A phenylalanine on a short helix, with hydrophobic neighbors nearby and charged residues around them, marks this site on a SixA phosphatase family protein from Algiphilus. The binder is an 84-residue miniprotein. All structures and binding changes here come from a computational model, and none is measured.

Target: MTLQLYLVRHAKAGFADTGIEDFERALTDRGRRDAVRMAREAARMTTQTQPTLLSSPAVRAITTARRFAEALDVAPRAIRIDARLYEASAGDWIQVLGEQLDATSPLLAFGHNPGISELAGWLCADIRNVSLPTAGLLGLELAIPDWSGIDRDCAHRPLLRAPKDLAPEA

Starting binder: DDDDDLTEDEKKYRKIFKKLLKKAKKIIKKYGLSAKQALKLLIIIWSFMVNNFDMTDDFMLKLLKIARKLWKKLFGGKGGKSNG

Folding the sequences together gives this model.
Amino acid sequence: MTLQLYLVRHAKAGFADTGIEDFERALTDRGRRDAVRMAREAARMTTQTQPTLLSSPAVRAITTARRFAEALDVAPRAIRIDARLYEASAGDWIQVLGEQLDATSPLLAFGHNPGISELAGWLCADIRNVSLPTAGLLGLELAIPDWSGIDRDCAHRPLLRAPKDLAPEA
Amino acid sequence: DDDDDLTEDEKKYRKIFKKLLKKAKKIIKKYGLSAKQALKLLIIIWSFMVNNFDMTDDFMLKLLKIARKLWKKLFGGKGGKSNG
Repeated sequence: MTLQLYLVRHAKAGFADTGIEDFERALTDRGRRDAVRMAREAARMTTQTQPTLLSSPAVRAITTARRFAEALDVAPRAIRIDARLYEASAGDWIQVLGEQLDATSPLLAFGHNPGISELAGWLCADIRNVSLPTAGLLGLELAIPDWSGIDRDCAHRPLLRAPKDLAPEA
Repeated sequence: DDDDDLTEDEKKYRKIFKKLLKKAKKIIKKYGLSAKQALKLLIIIWSFMVNNFDMTDDFMLKLLKIARKLWKKLFGGKGGKSNG
């Protein structure tokens, strides 16, 4: 009995100040290319079932998630947005994930450092100090029957892929 | 100018977003919300829009320009300083 979780740090975005300017930062050209490349990688990793996509409302997260949705044949409107994921702490992440409907799997969740990396380390002892790069894709197997059972060290078999791990495109 | 390129659905979504922003502006002023609190409110409104309406990436950016203009009116200062 396992759930499959994929944590995605949004792709590279431009510079901005804090507040609303940070919230609306768009992906760079490099970020858009990386998002497409990593979306194709995700499609190779999740070929068996229709995934659920869950994203922070930040533009950089939504647009990253939309590239993944395209590669996974998921409609953009089917991406679920949770406001709590904008700059979420590990604790915010744990609460949001614990609320997912029973057996929602695979789940692809899109968010921000440092919270998404802190969550990964909390979930999986093997990667306690991991830091996801932009467009980083981390696959985890959770040894729990449903999301309400999420707990420290419940994840195993971590697999981190990043744009630098893929063949150059041009 | 950009309005002439919008679909009928996009015109509707923009009207809804403007109405929600108008209500948010009243709440921000009535309760004296800080910039941080106001941003949380705007993020909730934005999340509602994305969850409920089919919007292209380009249209989302157009809507956010509206939110940015409201933000400047509430927390922007003439002469370049923000203390809100």

The binder's second helix lies across the target's Ile20, Phe23, Ile62 and Ile81, while its third reaches the charged Glu21, Glu24, Arg66 and Arg67.

## Round 1: Trp46

Let's talk about p.Trp46Phe, in the binder's second helix: it is predicted to help binding. Tryptophan rests against the target's Phe23 and Pro57, hydrogen-bonding to the proline's backbone. Phenylalanine keeps only Phe23, so a smaller, nonpolar ring perhaps fits well enough to outweigh the lost bond. This becomes the best design so far.

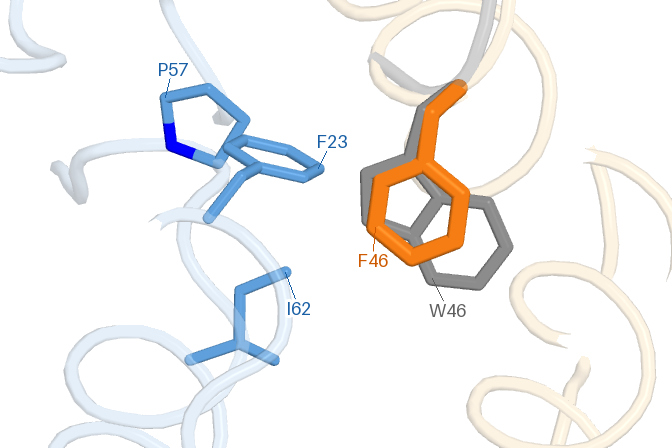
The p.Trp46Phe swap beside target Phe23, Pro57 and Ile62, with the old side chain gray, the new one orange and target residues blue. Each close-up shows one of several predicted models, with close polar atoms joined by dashes; the discussion ignores those that don't recur across predictions.

## Round 2: Leu39 and Met60

With p.Leu39Phe + p.Met60Ile introduced, predicted affinity falls sharply. In the second helix, Phe39 adds the target's Phe23 and Tyr86 to leucine's partners, Gly19 and Ile20. In the third, Ile60 loses methionine's hold on target Ile62 and only grazes Arg66. That loss may be the cost, though the swaps cannot be separated.

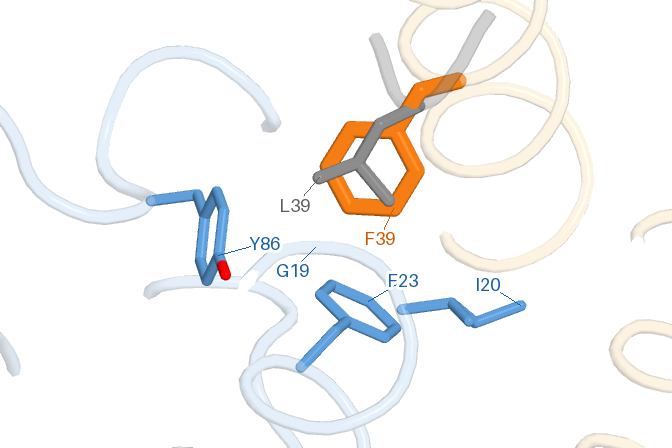
The p.Leu39Phe swap with target Gly19, Ile20, Phe23 and Tyr86.

## Round 3: Lys72

Putting p.Lys72Tyr in the binder likely leaves it on par with the best design so far. This third-helix lysine has no stable partner, whereas tyrosine hydrogen-bonds to target Glu21. A peripheral bond competing with water may be worth little, and lysine stays.

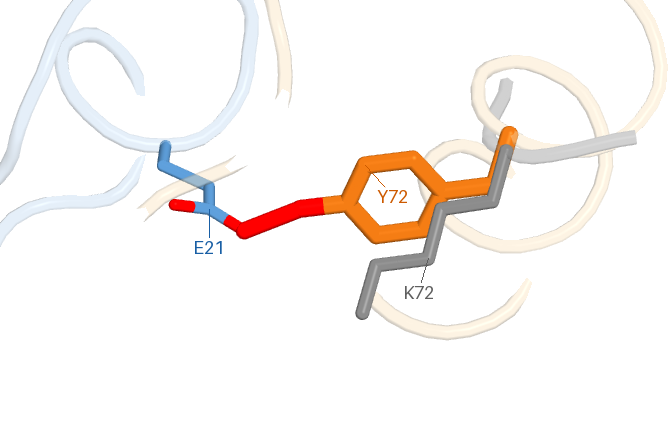
The p.Lys72Tyr swap with target Glu21.

## Round 4: Phe46 and Ser47

Consider p.Phe46Met + p.Ser47Gly, which is predicted to hurt binding badly. Methionine still meets the target's Phe23, but without ring-to-ring contact. Serine skims target Pro57, Ile81 and Ala83; glycine skims only Ile81 and tends to loosen a helix. Either swap could be responsible.

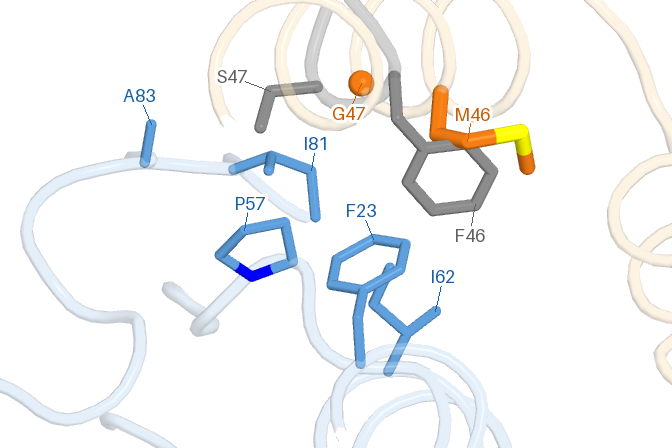
The p.Phe46Met + p.Ser47Gly swaps with target Phe23, Pro57, Ile62, Ile81 and Ala83.

## Round 5: Gly32 and Asn51

After p.Gly32Asn + p.Asn51Gln, computed affinity holds steady. Binder loop position 32 stays clear of the target. In the second helix, Asn51 leans on target Ile81 and hydrogen-bonds to its backbone. Glutamine trades the leaning for further backbone bonds to Arg77 and Ile79, apparently an even exchange. Neither swap is kept.

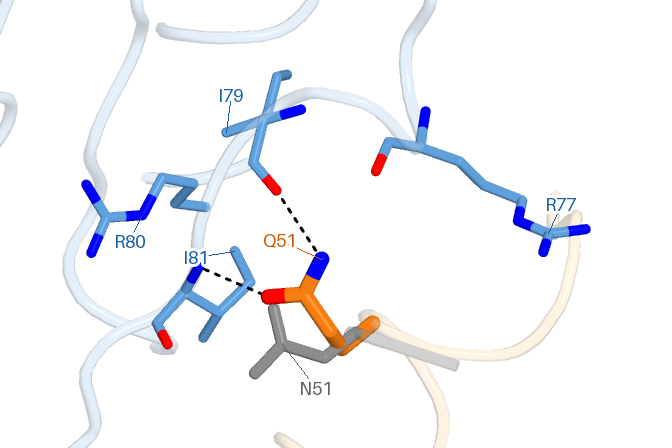
The p.Asn51Gln swap with target Arg77, Ile79, Arg80 and Ile81.

## Round 6: Phe46 and Met60

Carrying p.Phe46Tyr + p.Met60Leu, the binder is predicted to be far poorer. Tyr46 touches the target's Phe23 and Pro57, but Leu60 scarcely reaches Arg66, and both it and binder Val50 lose target Ile62. Uncovering that hydrophobic residue is a plausible cause, although tyrosine's hydroxyl may also cost something.

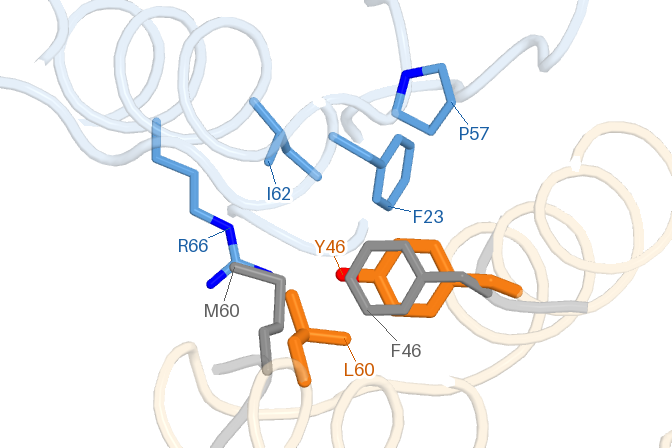
The p.Phe46Tyr + p.Met60Leu swaps with target Phe23, Pro57, Ile62 and Arg66.

## Round 7: Gly79

Take p.Gly79Asp, which leaves predicted binding about the same. This position in the binder's tail makes no lasting contact with either residue, so the added charge presumably faces solvent. Glycine stays.

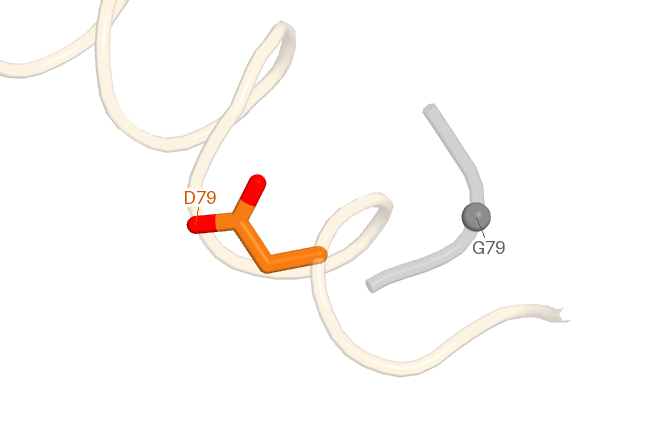
The p.Gly79Asp swap, with the old binder laid onto the new pose and no target residue close enough to draw.

## Round 8: Val50 and Asp57

With p.Val50Thr + p.Asp57Glu introduced, predicted affinity rises. In the second helix, threonine keeps valine's contact with target Ile62 but releases Ile81. In the third, Asp57 touches target Thr63 and forms salt bridges with Arg66 and Arg67; the longer glutamate instead pairs with Arg32 and lies against Val59. Binder Phe46 also gains Val59, suggesting a slight reseating. Both swaps join Phe46 in the best design so far.

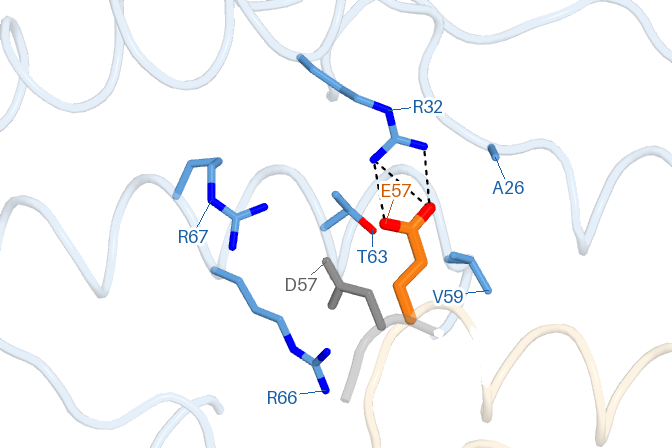
The p.Asp57Glu swap with target Arg32, Val59, Thr63, Arg66 and Arg67.

## Round 9: Asn51

The binder with p.Asn51Thr is likely poorer than the best design so far. Threonine loses the hydrogen bond to the target's Ile81 backbone and only brushes that residue. It seems too short for a job that both asparagine and glutamine can do.

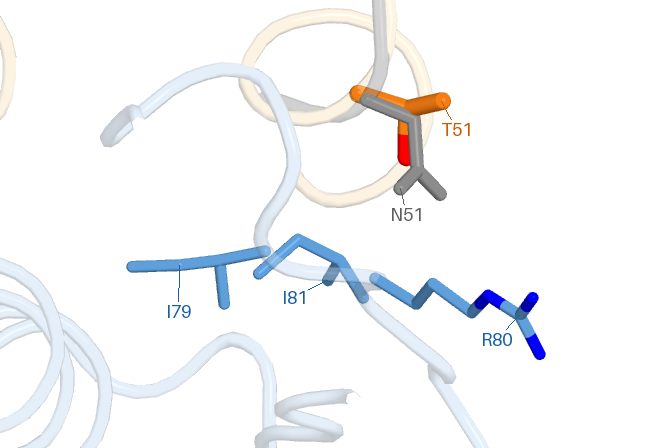
The p.Asn51Thr swap with target Ile79, Arg80 and Ile81.

## Round 10: Ile43

Let's talk about p.Ile43Arg: it is predicted to damage binding severely. This second-helix isoleucine nestles among the target's Phe23, Ala83 and Tyr86. Arginine keeps the aromatic contacts but loses Ala83, and probably pays for bringing an unpaired charge into a hydrophobic patch.

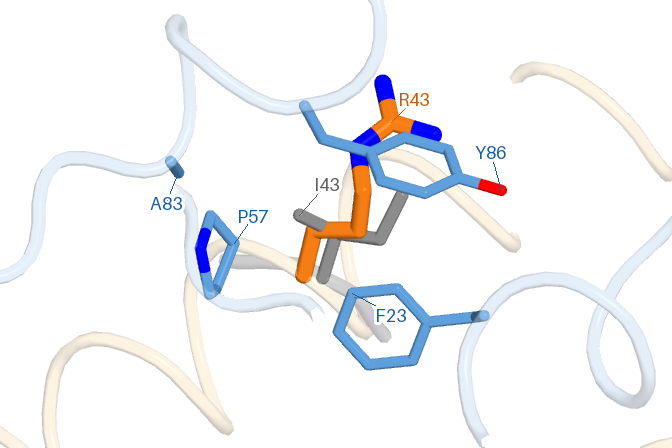
The p.Ile43Arg swap with target Phe23, Pro57, Ala83 and Tyr86.

## Round 11: Leu42 and Glu57

Once p.Leu42Tyr + p.Glu57Tyr is introduced, computed affinity drops steeply. In the second helix, Tyr42 meets target Ile20 just as leucine does. Tyr57 lies against target Arg66, abandoning Arg32 and Val59, and the binder's Phe46 and Leu61 lose Val59 too. Position 57 is the likelier culprit, but is not tested alone here.

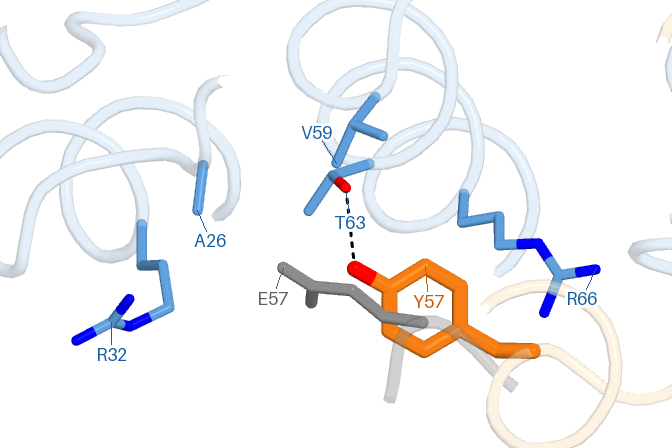
The p.Glu57Tyr swap with target Arg32, Val59, Thr63 and Arg66.

## Round 12: Arg68

With p.Arg68Lys, the binder is expected to match the best design so far. Like the third-helix arginine, lysine touches target Ile20 and pairs with Glu24, and it adds a salt bridge to Glu21. Either positive side chain seems to suit this acidic edge, and arginine stays.

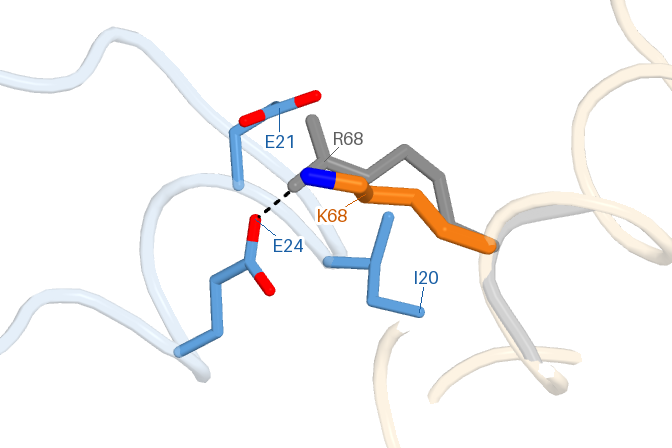
The p.Arg68Lys swap with target Ile20, Glu21 and Glu24.

## Round 13: Met60

Consider p.Met60Phe, which is predicted to hurt binding greatly. The ring keeps target Ile62 and adds Val59 and Arg66, but the binder's Leu42, Phe46 and Thr50 lose Ile20, Val59 and Ile62 respectively. The rigid ring may displace its neighbors where a flexible methionine accommodates them.

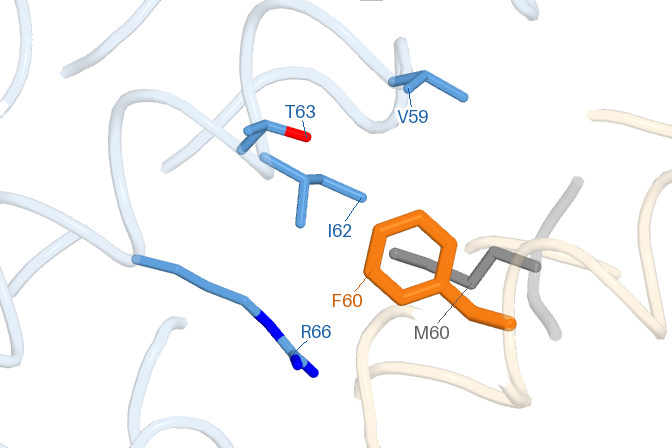
The p.Met60Phe swap with target Val59, Ile62, Thr63 and Arg66.

## Round 14: Glu57 and Met60

With p.Glu57Met + p.Met60Arg introduced, predicted affinity falls a long way. Met57 settles against the target's Ile62 and Arg66, with no charge to offer Arg32. Arg60 leaves Ile62 and puts a positive charge near Arg66. Lost attraction and new repulsion could both contribute.

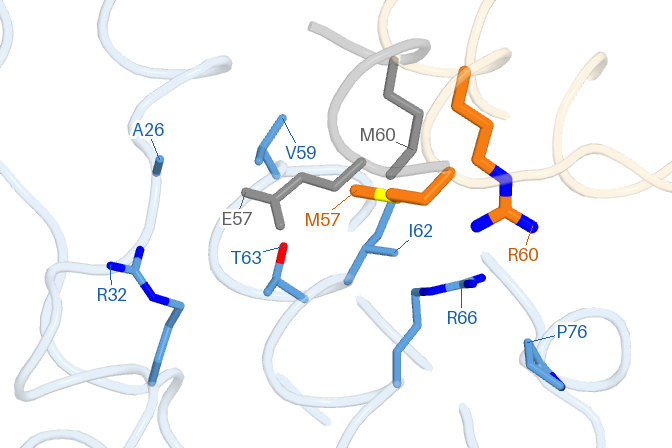
The p.Glu57Met + p.Met60Arg swaps with target Arg32, Val59, Ile62 and Arg66.

## Round 15: Glu57

Putting p.Glu57Arg in the binder likely makes it far poorer. The salt bridge to target Arg32 and the Val59 contact vanish, leaving only glancing contact with Thr63 and Arg66. This arginine-rich surface presumably repels another positive charge.

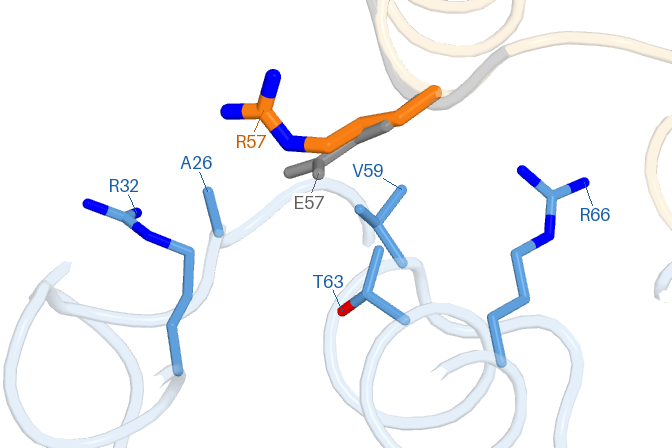
The p.Glu57Arg swap with target Arg32, Val59, Thr63 and Arg66.

## Round 16: Glu57 and Arg68

Take p.Glu57Asp + p.Arg68Tyr, which is predicted to weaken binding greatly. Aspartate leaves the target's Arg32 and Val59 for Thr63, Arg66 and Arg67. Tyr68 keeps target Ile20 and hydrogen-bonds to Glu21, but forfeits the Glu24 salt bridge. Either change in charge pairing could matter.

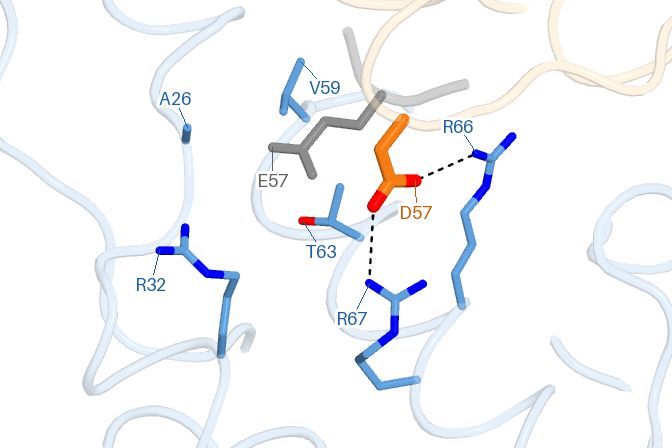
The p.Glu57Asp swap with target Arg32, Val59, Thr63, Arg66 and Arg67.

## Round 17: Glu57

With p.Glu57Asp alone, computed affinity falls. Aspartate again pairs with the target's Arg66 and Arg67 instead of Arg32, and Val59 loses both this residue and binder Phe46. Since the charge is unchanged, glutamate's reach appears to matter, which supports its role in round 8. The drop is smaller than in round 16, suggesting that Tyr68 carries a cost of its own.

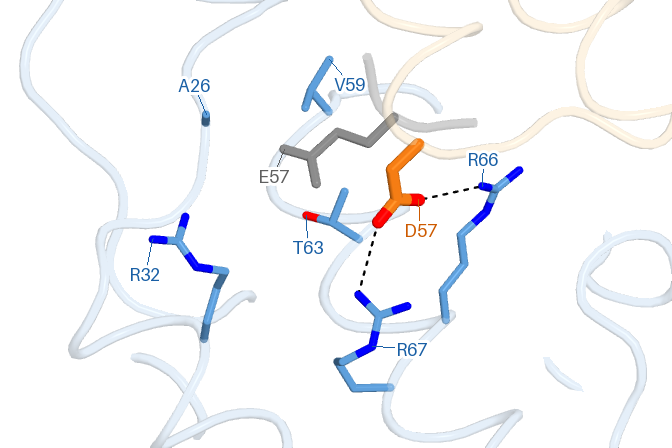
The p.Glu57Asp swap with target Arg32, Val59, Arg66 and Arg67.

## Round 18: Leu39 and Asn52

Carrying p.Leu39His + p.Asn52Asp, the binder is predicted to be much poorer. His39 leaves the target's Gly19 and Ile20 for Phe23, and binder Leu42 also loses Ile20. Position 52, in the second helix, makes no stable contact either way. Uncovering Ile20 is the likelier explanation, though the added charge may contribute.

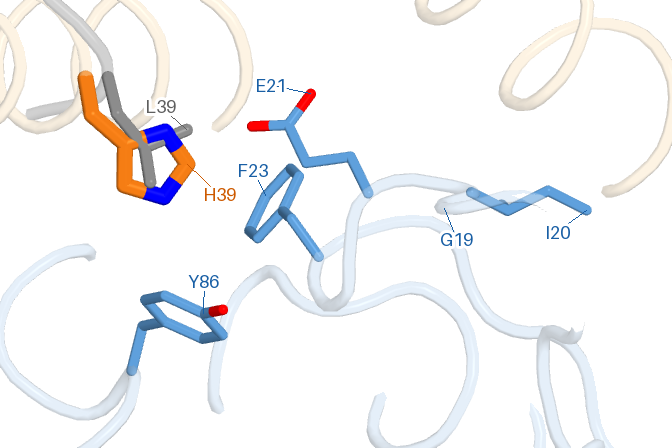
The p.Leu39His swap with target Gly19, Ile20, Phe23 and Tyr86.

## What this target wants

The best design overall comes from round 8 and carries p.Trp46Phe + p.Val50Thr + p.Asp57Glu. It is predicted to bind far better than the starting binder, with a confidently modelled interface.

Final binder: DDDDDLTEDEKKYRKIFKKLLKKAKKIIKKYGLSAKQALKLLIIIFSFMTNNFDMTEDFMLKLLKIARKLWKKLFGGKGGKSNG

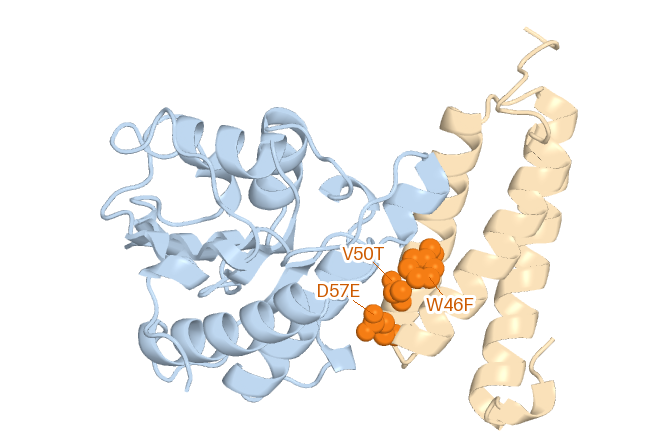
The final complex, with the target pale blue, the binder pale orange and side chains that differ from the start as orange spheres.

The predictions favor a closely fitted hydrophobic center. The binder's Leu39, Leu42 and Trp71 cover target Ile20, while Ile43, Phe46 and Leu64 meet Phe23, with phenylalanine preferred to tryptophan at 46. Binder Met60 and Thr50 cover target Ile62. Every design replacing that methionine fares far worse, though only phenylalanine is tested alone, and Thr50's own contribution remains unknown.

Around that center, they favor polar side chains with the right reach: glutamate at binder position 57 for target Arg32 and Val59, an amide at 51 for the Ile81 backbone, and arginine or lysine at 68 for Glu24.

They argue against positive charge at binder positions 43 and 57, a bulky ring at 60, and shorter side chains at 51 or 57. Extra peripheral contacts bring no predicted gain, and extra central ones are no bargain when neighboring residues lose theirs.